A nanobody against ribosomal protein uS9

A phenylalanine in one of the helices of uS9, a small ribosomal subunit protein from Planctomycetota, is the landmark of this site. Around it lie small alanines and glycines, polar loops and charged side chains. Our binder is a nanobody, numbered sequentially along its chain, as is the target. Every structure and outcome here is predicted, and none is measured.

Target: MVAVKKDKINGDALGTGRRKSSIARVRVRAGSGKVTINRKPLEAYFVNDQDREAIVQTLESCSVREAVDVLVRVHGGGTTGQAGAVRMGLARALVSFNEEHFHTLRDGDFLTRDSRMKERKKPGLRGARRGVQFSKR

Starting nanobody: EVQLVESGGGLVQTGDSLRLSCAASGSISINHNVAWFRQAPGKQRELVARVDSDNRAYYADFAKVRFTISRDTAKQTVYLQMSSLRPEDTAVYYCAVWQGRGVYWGQGTQVTVSS

Folding the sequences together gives this model.
Amino acid sequence: MVAVKKDKINGDALGTGRRKSSIARVRVRAGSGKVTINRKPLEAYFVNDQDREAIVQTLESCSVREAVDVLVRVHGGGTTGQAGAVRMGLARALVSFNEEHFHTLRDGDFLTRDSRMKERKKPGLRGARRGVQFSKR
Amino acid sequence: EVQLVESGGGLVQTGDSLRLSCAASGSISINHNVAWFRQAPGKQRELVARVDSDNRAYYADFAKVRFTISRDTAKQTVYLQMSSLRPEDTAVYYCAVWQGRGVYWGQGTQVTVSS
């Protein structure tokens, strides 16, 4: 679903996402990169790196990580389901914000419930752990 | 290659009006979402006004009555008409355009409002 939705008062771009029993209502507006989930900063609400990265990658796919503010109300389910719901709602809101995002988000599978993100769930950073710098060995 | 250039800033008195311009060149088109932001010394950049691709305008609370955003697609220029200026409006004003996978920013134009 890629219907463009904006509220009447502030022109916030709107999107709703669902994953399992989680429902997220997402608002996007021009801003400086603040992401607020249920009145908490992103990092405080989604403490698991994978959940947080799902949201960050969506913003980065459109190159707007520091050019929009995101406000989310999410409920239901566990944190992983909520992160998936937010990811989908955010993608839909980003299309509402700028319709040129549609192809990027569709091609990256951000607009479907059954996102195949295995390749993106790199450890990220396996490297991060120890191996990258352990010259002792 | 791609450039936004703001102009029209300056030193004015409380109560004065100013018109800021943002001229787009190169591959930038102002038919997209465009906005004016401002940043006062020691503060974070904040939205002043924006116009979306459907030509609807939205304003921060402090700007709703006193400022008007507009654009002229033939001249590829975005305007911010500011009236009833106050010392609190002193800031560098920036133009931004959300185009494709990017956001383009101008260099800014200084507005200083003296008492």

Each mutant is compared with the parent, the best design so far. Mutations are always in the binder, mostly in its three binding loops, CDR1 to CDR3.

We begin with Arg50 to Leu and Arg56 to Glu in CDR2, plus Gly100 to Phe and Arg101 to Phe in CDR3. Arg50 hydrogen-bonds to the backbone of target Gly11, Arg56 grazes target Lys6, and the backbones of Gly100 and Arg101 bond to target Glu100 and Ser63, respectively. With these mutations, predicted affinity falls sharply. No reliable complex emerges, and the blame cannot be divided.

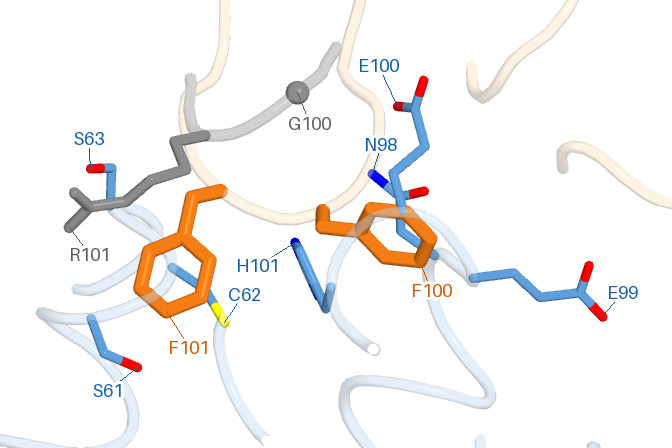
Arg101 to Phe and Gly100 to Phe, overlaid on the parent's pose near target Ser63 and Glu100, with old side chains gray, new ones orange and target residues blue. Throughout, dashed lines are the polar contacts of just the one model drawn; only those that persist from model to model count as bonds in the text.

Next comes Arg101 to Phe alone, at the residue bonded to target Ser63. For this mutant, computed affinity drops, and its placement is uncertain. That bond uses the binder's backbone, so the ring may be disturbing the loop's shape.

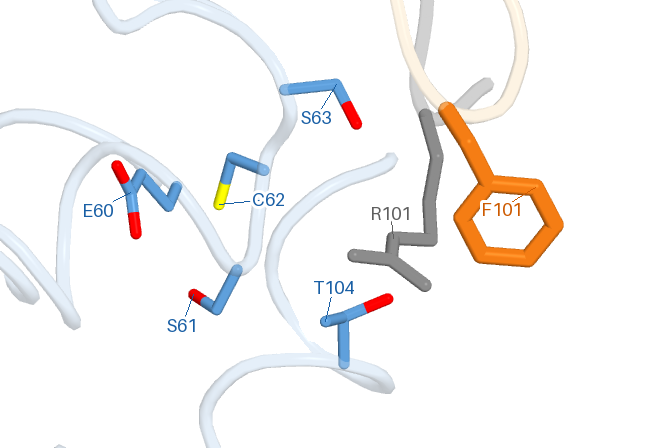
Arg101 to Phe, overlaid on the parent's pose near target Cys62 and Ser63.

Arg101 to Asn is paired with Val103 to Trp, which replaces a CDR3 side chain resting on target Ala67. This binder is predicted to be a much weaker hit, with no dependable pose. Tryptophan may be too bulky, though losing arginine could also matter.

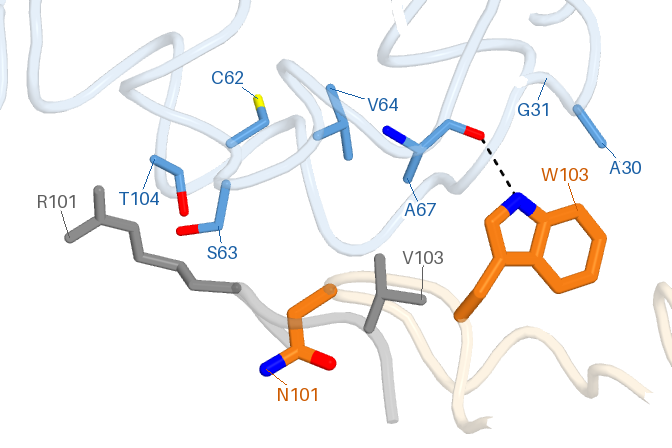
Arg101 to Asn and Val103 to Trp, near target Ser63 and Ala67.

Asn33 to Tyr changes a CDR1 residue that hydrogen-bonds to the backbone of target Phe97. Modelled binding is worse than the parent's. The mutant finds no clear position, perhaps because a rigid ring cannot reach the backbone as an amide does.

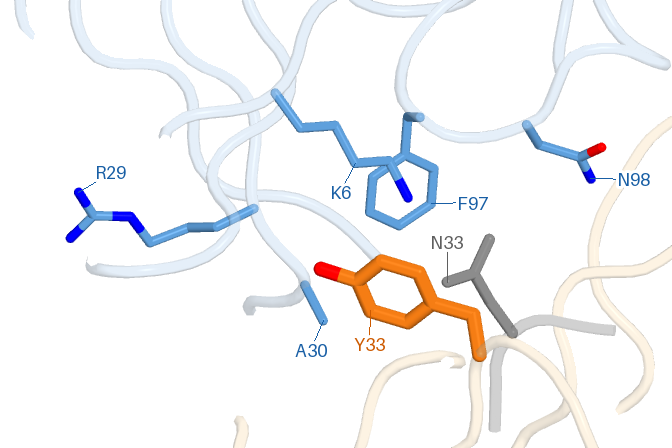
Asn33 to Tyr, near target Phe97 and Asn98.

Gln99 to Thr alters a CDR3 residue that only brushes target Glu100. The predicted grip tightens, and this mutant becomes the parent. Thr99 makes a backbone hydrogen bond with target Asn98, and binder Asp54 gains a salt bridge to target Lys6, while Arg101 loses its bond to target Ser63. Branched threonine may steady the loop.

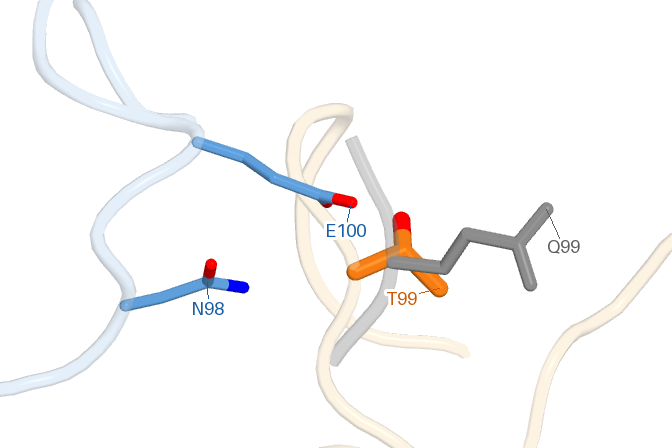
Gln99 to Thr, beside target Asn98 and Glu100.

Now Ile30 to Val, Asp52 to Leu, Trp98 to Phe and Thr99 to Gln come together. Ile30 has no lasting contact, Asp52 forms a salt bridge with target Lys6, Trp98 lies against target Ala30, Ala67 and Phe97, and Thr99 bonds to target Asn98. With this set, expected affinity falls steeply and no trustworthy pose remains. Undoing the threonine may contribute, but nothing is isolated.

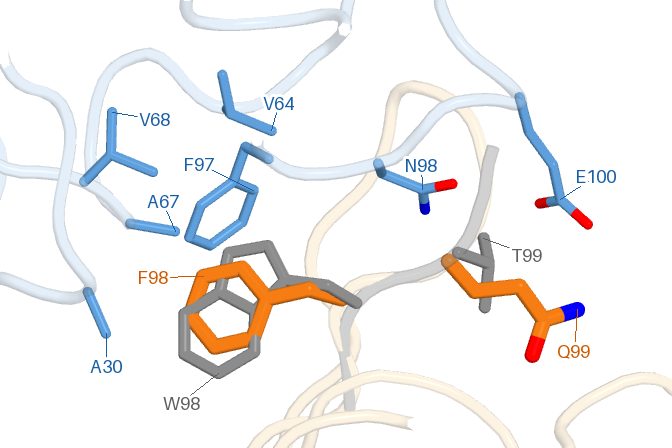
Trp98 to Phe and Thr99 to Gln, overlaid on the parent's pose near target Ala30, Phe97 and Asn98.

Asp52 to Glu lengthens the partner of target Lys6, and Val103 to Met lengthens that of target Ala67. For this mutant, predicted affinity is far lower, and the docking is unresolved. Charge and hydrophobicity are preserved, so length or shape is the likelier problem.

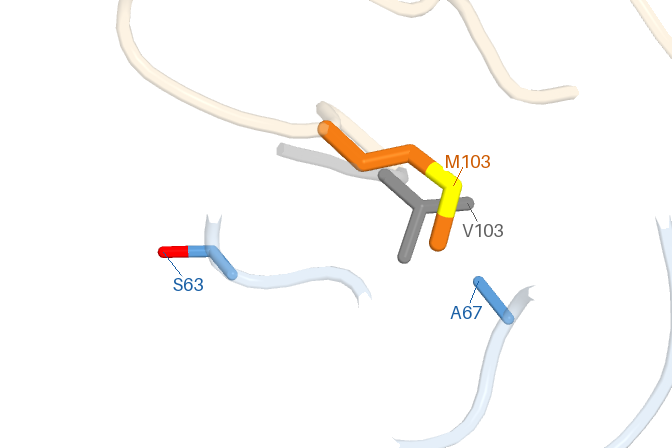
Val103 to Met, near target Ser63 and Ala67.

Consider Ser53 to His, Arg56 to Pro, Gly100 to Ala and Gly102 to Leu. Ser53 skims target Lys6, Arg56 has no regular partner, Gly100 bonds to target Glu100, and Gly102 lightly meets target Cys62, Ser63 and Val64. The result is a far weaker predicted hit, without a credible complex. Removing glycines and adding proline restrict the backbone, which may distort the loops.

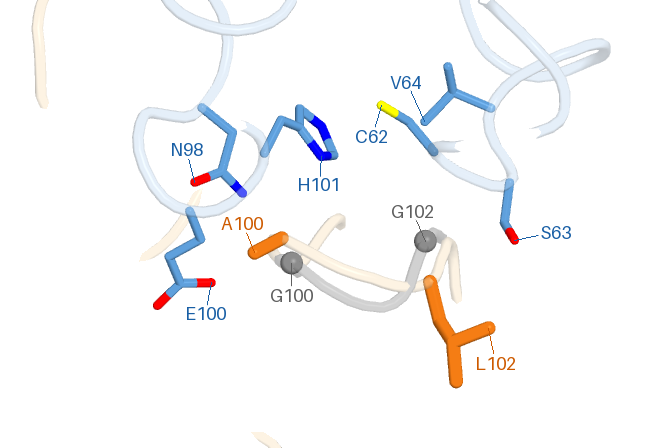
Gly100 to Ala and Gly102 to Leu, overlaid on the parent's pose near target Ser63 and Glu100.

Asn31 to His in CDR1 and Arg56 to Gln in CDR2 change residues with no consistent target contact. Computed binding is better than the parent's, and both are carried forward. Neither new residue touches the target steadily, so contacts do not explain the gain.

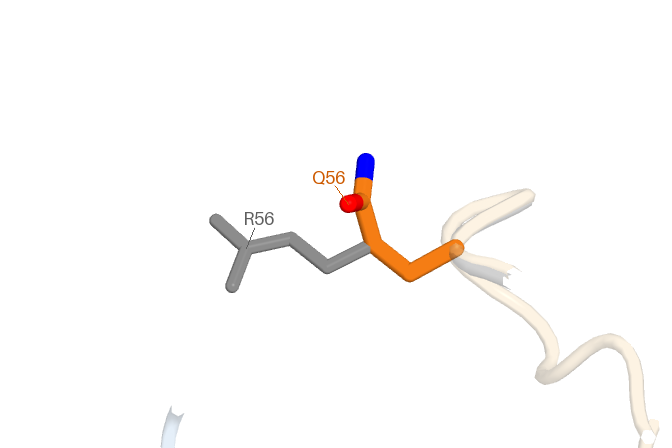
Arg56 to Gln, with the old binder overlaid on the new pose and no target residue close enough to draw.

Asn33 to Gln extends an amide that now both packs against target Phe97 and bonds to its backbone. The modelled grip loosens greatly. Gln33 keeps the packing but not the bond; binder His32 also leaves target Asn98, and Asp54 loses its bridge to target Lys6. In this parent, the extra carbon seems to shift the fit.

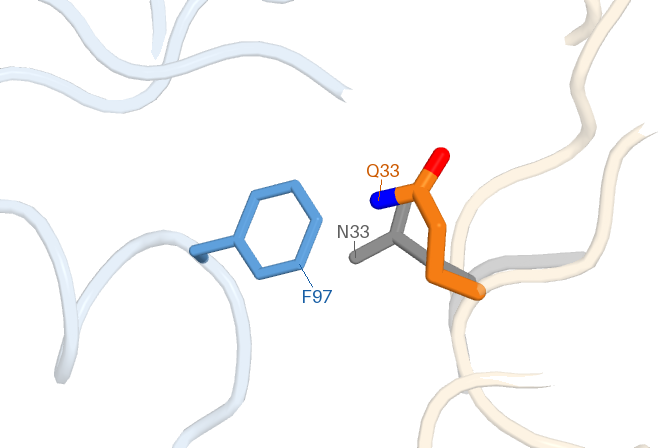
Asn33 to Gln, beside target Phe97.

Asn33 to Tyr is tried on the current parent, at the same contact with target Phe97. With tyrosine, predicted affinity falls far, and no convincing pose is found. Both tyrosine mutants suggest that a ring fits poorly here.

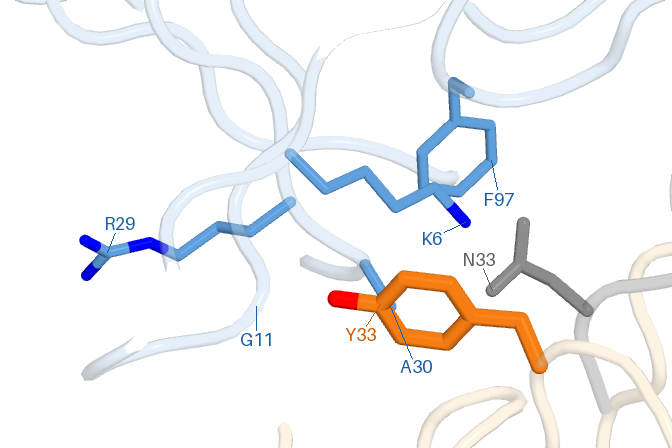
Asn33 to Tyr, near target Ala30 and Phe97.

Tyr58 to His replaces a CDR2 ring lying on target Asn10 and Gly11. For this mutant, expected affinity is much lower. Histidine touches the same residues, so the contacts leave this unexplained; its smaller, more polar ring may cover the loop less well.

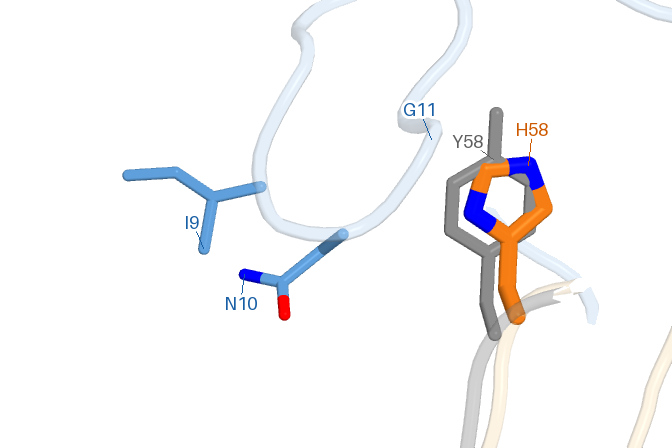
Tyr58 to His, against target Ile9, Asn10 and Gly11.

Take His32 to Ser, Asn33 to Gln, Trp98 to Phe and Arg101 to Lys together. His32 packs on target Asn98 and Glu100, bonding to the latter. Asn33 holds target Phe97, Trp98 covers target Ala30, Ala67 and Phe97, and Arg101 grazes target Cys62 and Ser63. This binder is a stronger predicted hit and becomes the parent. Ser32 only brushes target Asn98, but binder Ser29 now bonds to target Glu100, and His31 packs on target Glu99 and Glu100. Gln33, Phe98 and Lys101 preserve their predecessors' contacts, while framework Phe37 leaves target Ala30. Smaller neighbors may give glutamine the room it lacked earlier, though no single mutation can take credit.

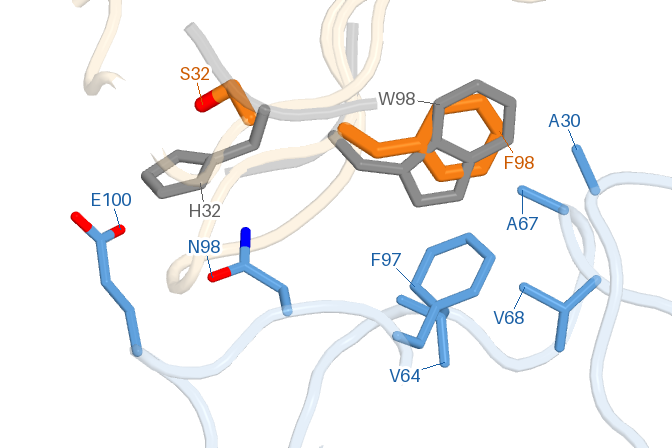
Trp98 to Phe and His32 to Ser, near target Ala30, Phe97 and Glu100.

Another mutant combines Asp52 to Lys, Asp54 to Asn, Tyr58 to Lys and Gly102 to Ala. Both aspartates pair with target Lys6, Tyr58 covers target Asn10 and Gly11, and Gly102 skims target Cys62 and Ser63. Predicted binding is far worse than the parent's, with no settled pose. Positive charge near target Lys6 and the missing ring are both plausible causes.

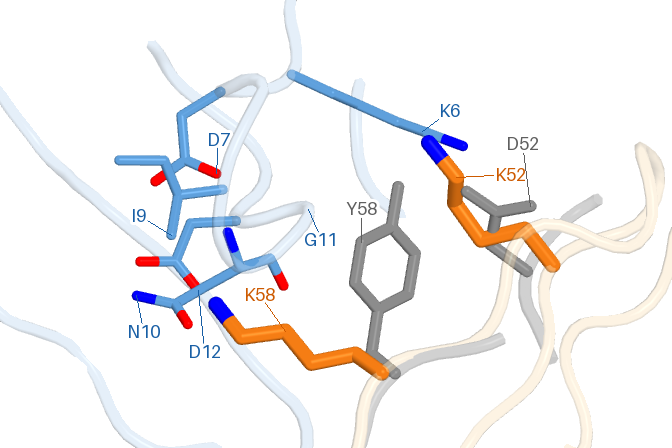
Tyr58 to Lys and Asp52 to Lys, overlaid on the parent's pose near target Lys6, Asn10 and Gly11.

Asp52 to Leu, by itself, replaces a salt-bridge partner of target Lys6. The computed grip tightens, and the mutation is kept. Leu52 packs on target Gly11, Thr99 gains a backbone bond to target His101, and Val103 reaches target Val64. Binder Arg50 loses its bond to target Gly11 and approaches the like charge of target Arg29. Covering the exposed glycine apparently outweighs these costs, since salt bridges near water often contribute little.

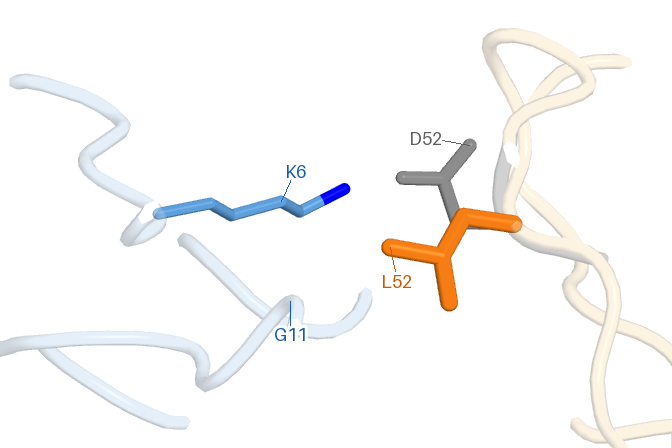
Asp52 to Leu, beside target Lys6 and Gly11.

This mutant is the best overall, with a confidently modelled interface and far better predicted binding than the start. It carries His31, Ser32, Gln33, Leu52, Gln56, Phe98, Thr99 and Lys101.

Final nanobody: EVQLVESGGGLVQTGDSLRLSCAASGSISIHSQVAWFRQAPGKQRELVARVLSDNQAYYADFAKVRFTISRDTAKQTVYLQMSSLRPEDTAVYYCAVFTGKGVYWGQGTQVTVSS

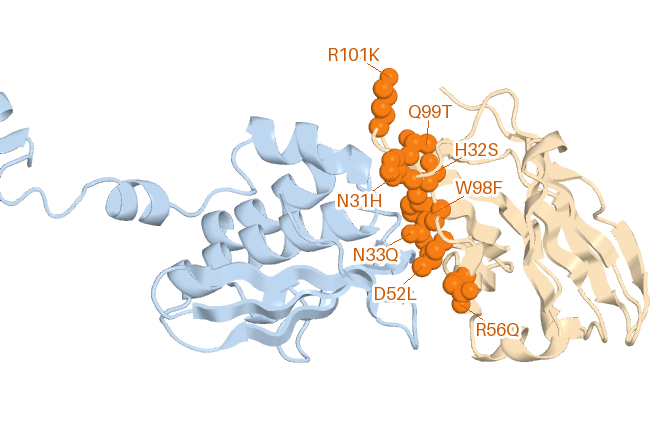
The final complex, with the target pale blue, the binder pale orange and side chains changed from the start as orange spheres.

What does this target want? The predictions favor an aromatic ring at binder position 98 over target Ala30, Ala67 and Phe97, with compact Val103 alongside. Position 33 suits an amide against target Phe97, its best length depending on the rest of the binder. The target loop from Ile9 to Gly11 favors cover from binder Tyr58 and Leu52, with Arg50 bonding to the backbone of target Asn10. The target stretch from Asn98 to His101 takes backbone hydrogen bonds from binder Phe98, Thr99 and Gly100, plus contacts from Ser29 and His31.

The predictions disfavor tyrosine at binder position 33, histidine at 58 and phenylalanine at 101. Enlarging Gly100, Gly102 or Val103, or placing lysine near target Lys6, also looks unfavorable, although these were tested only alongside other mutations.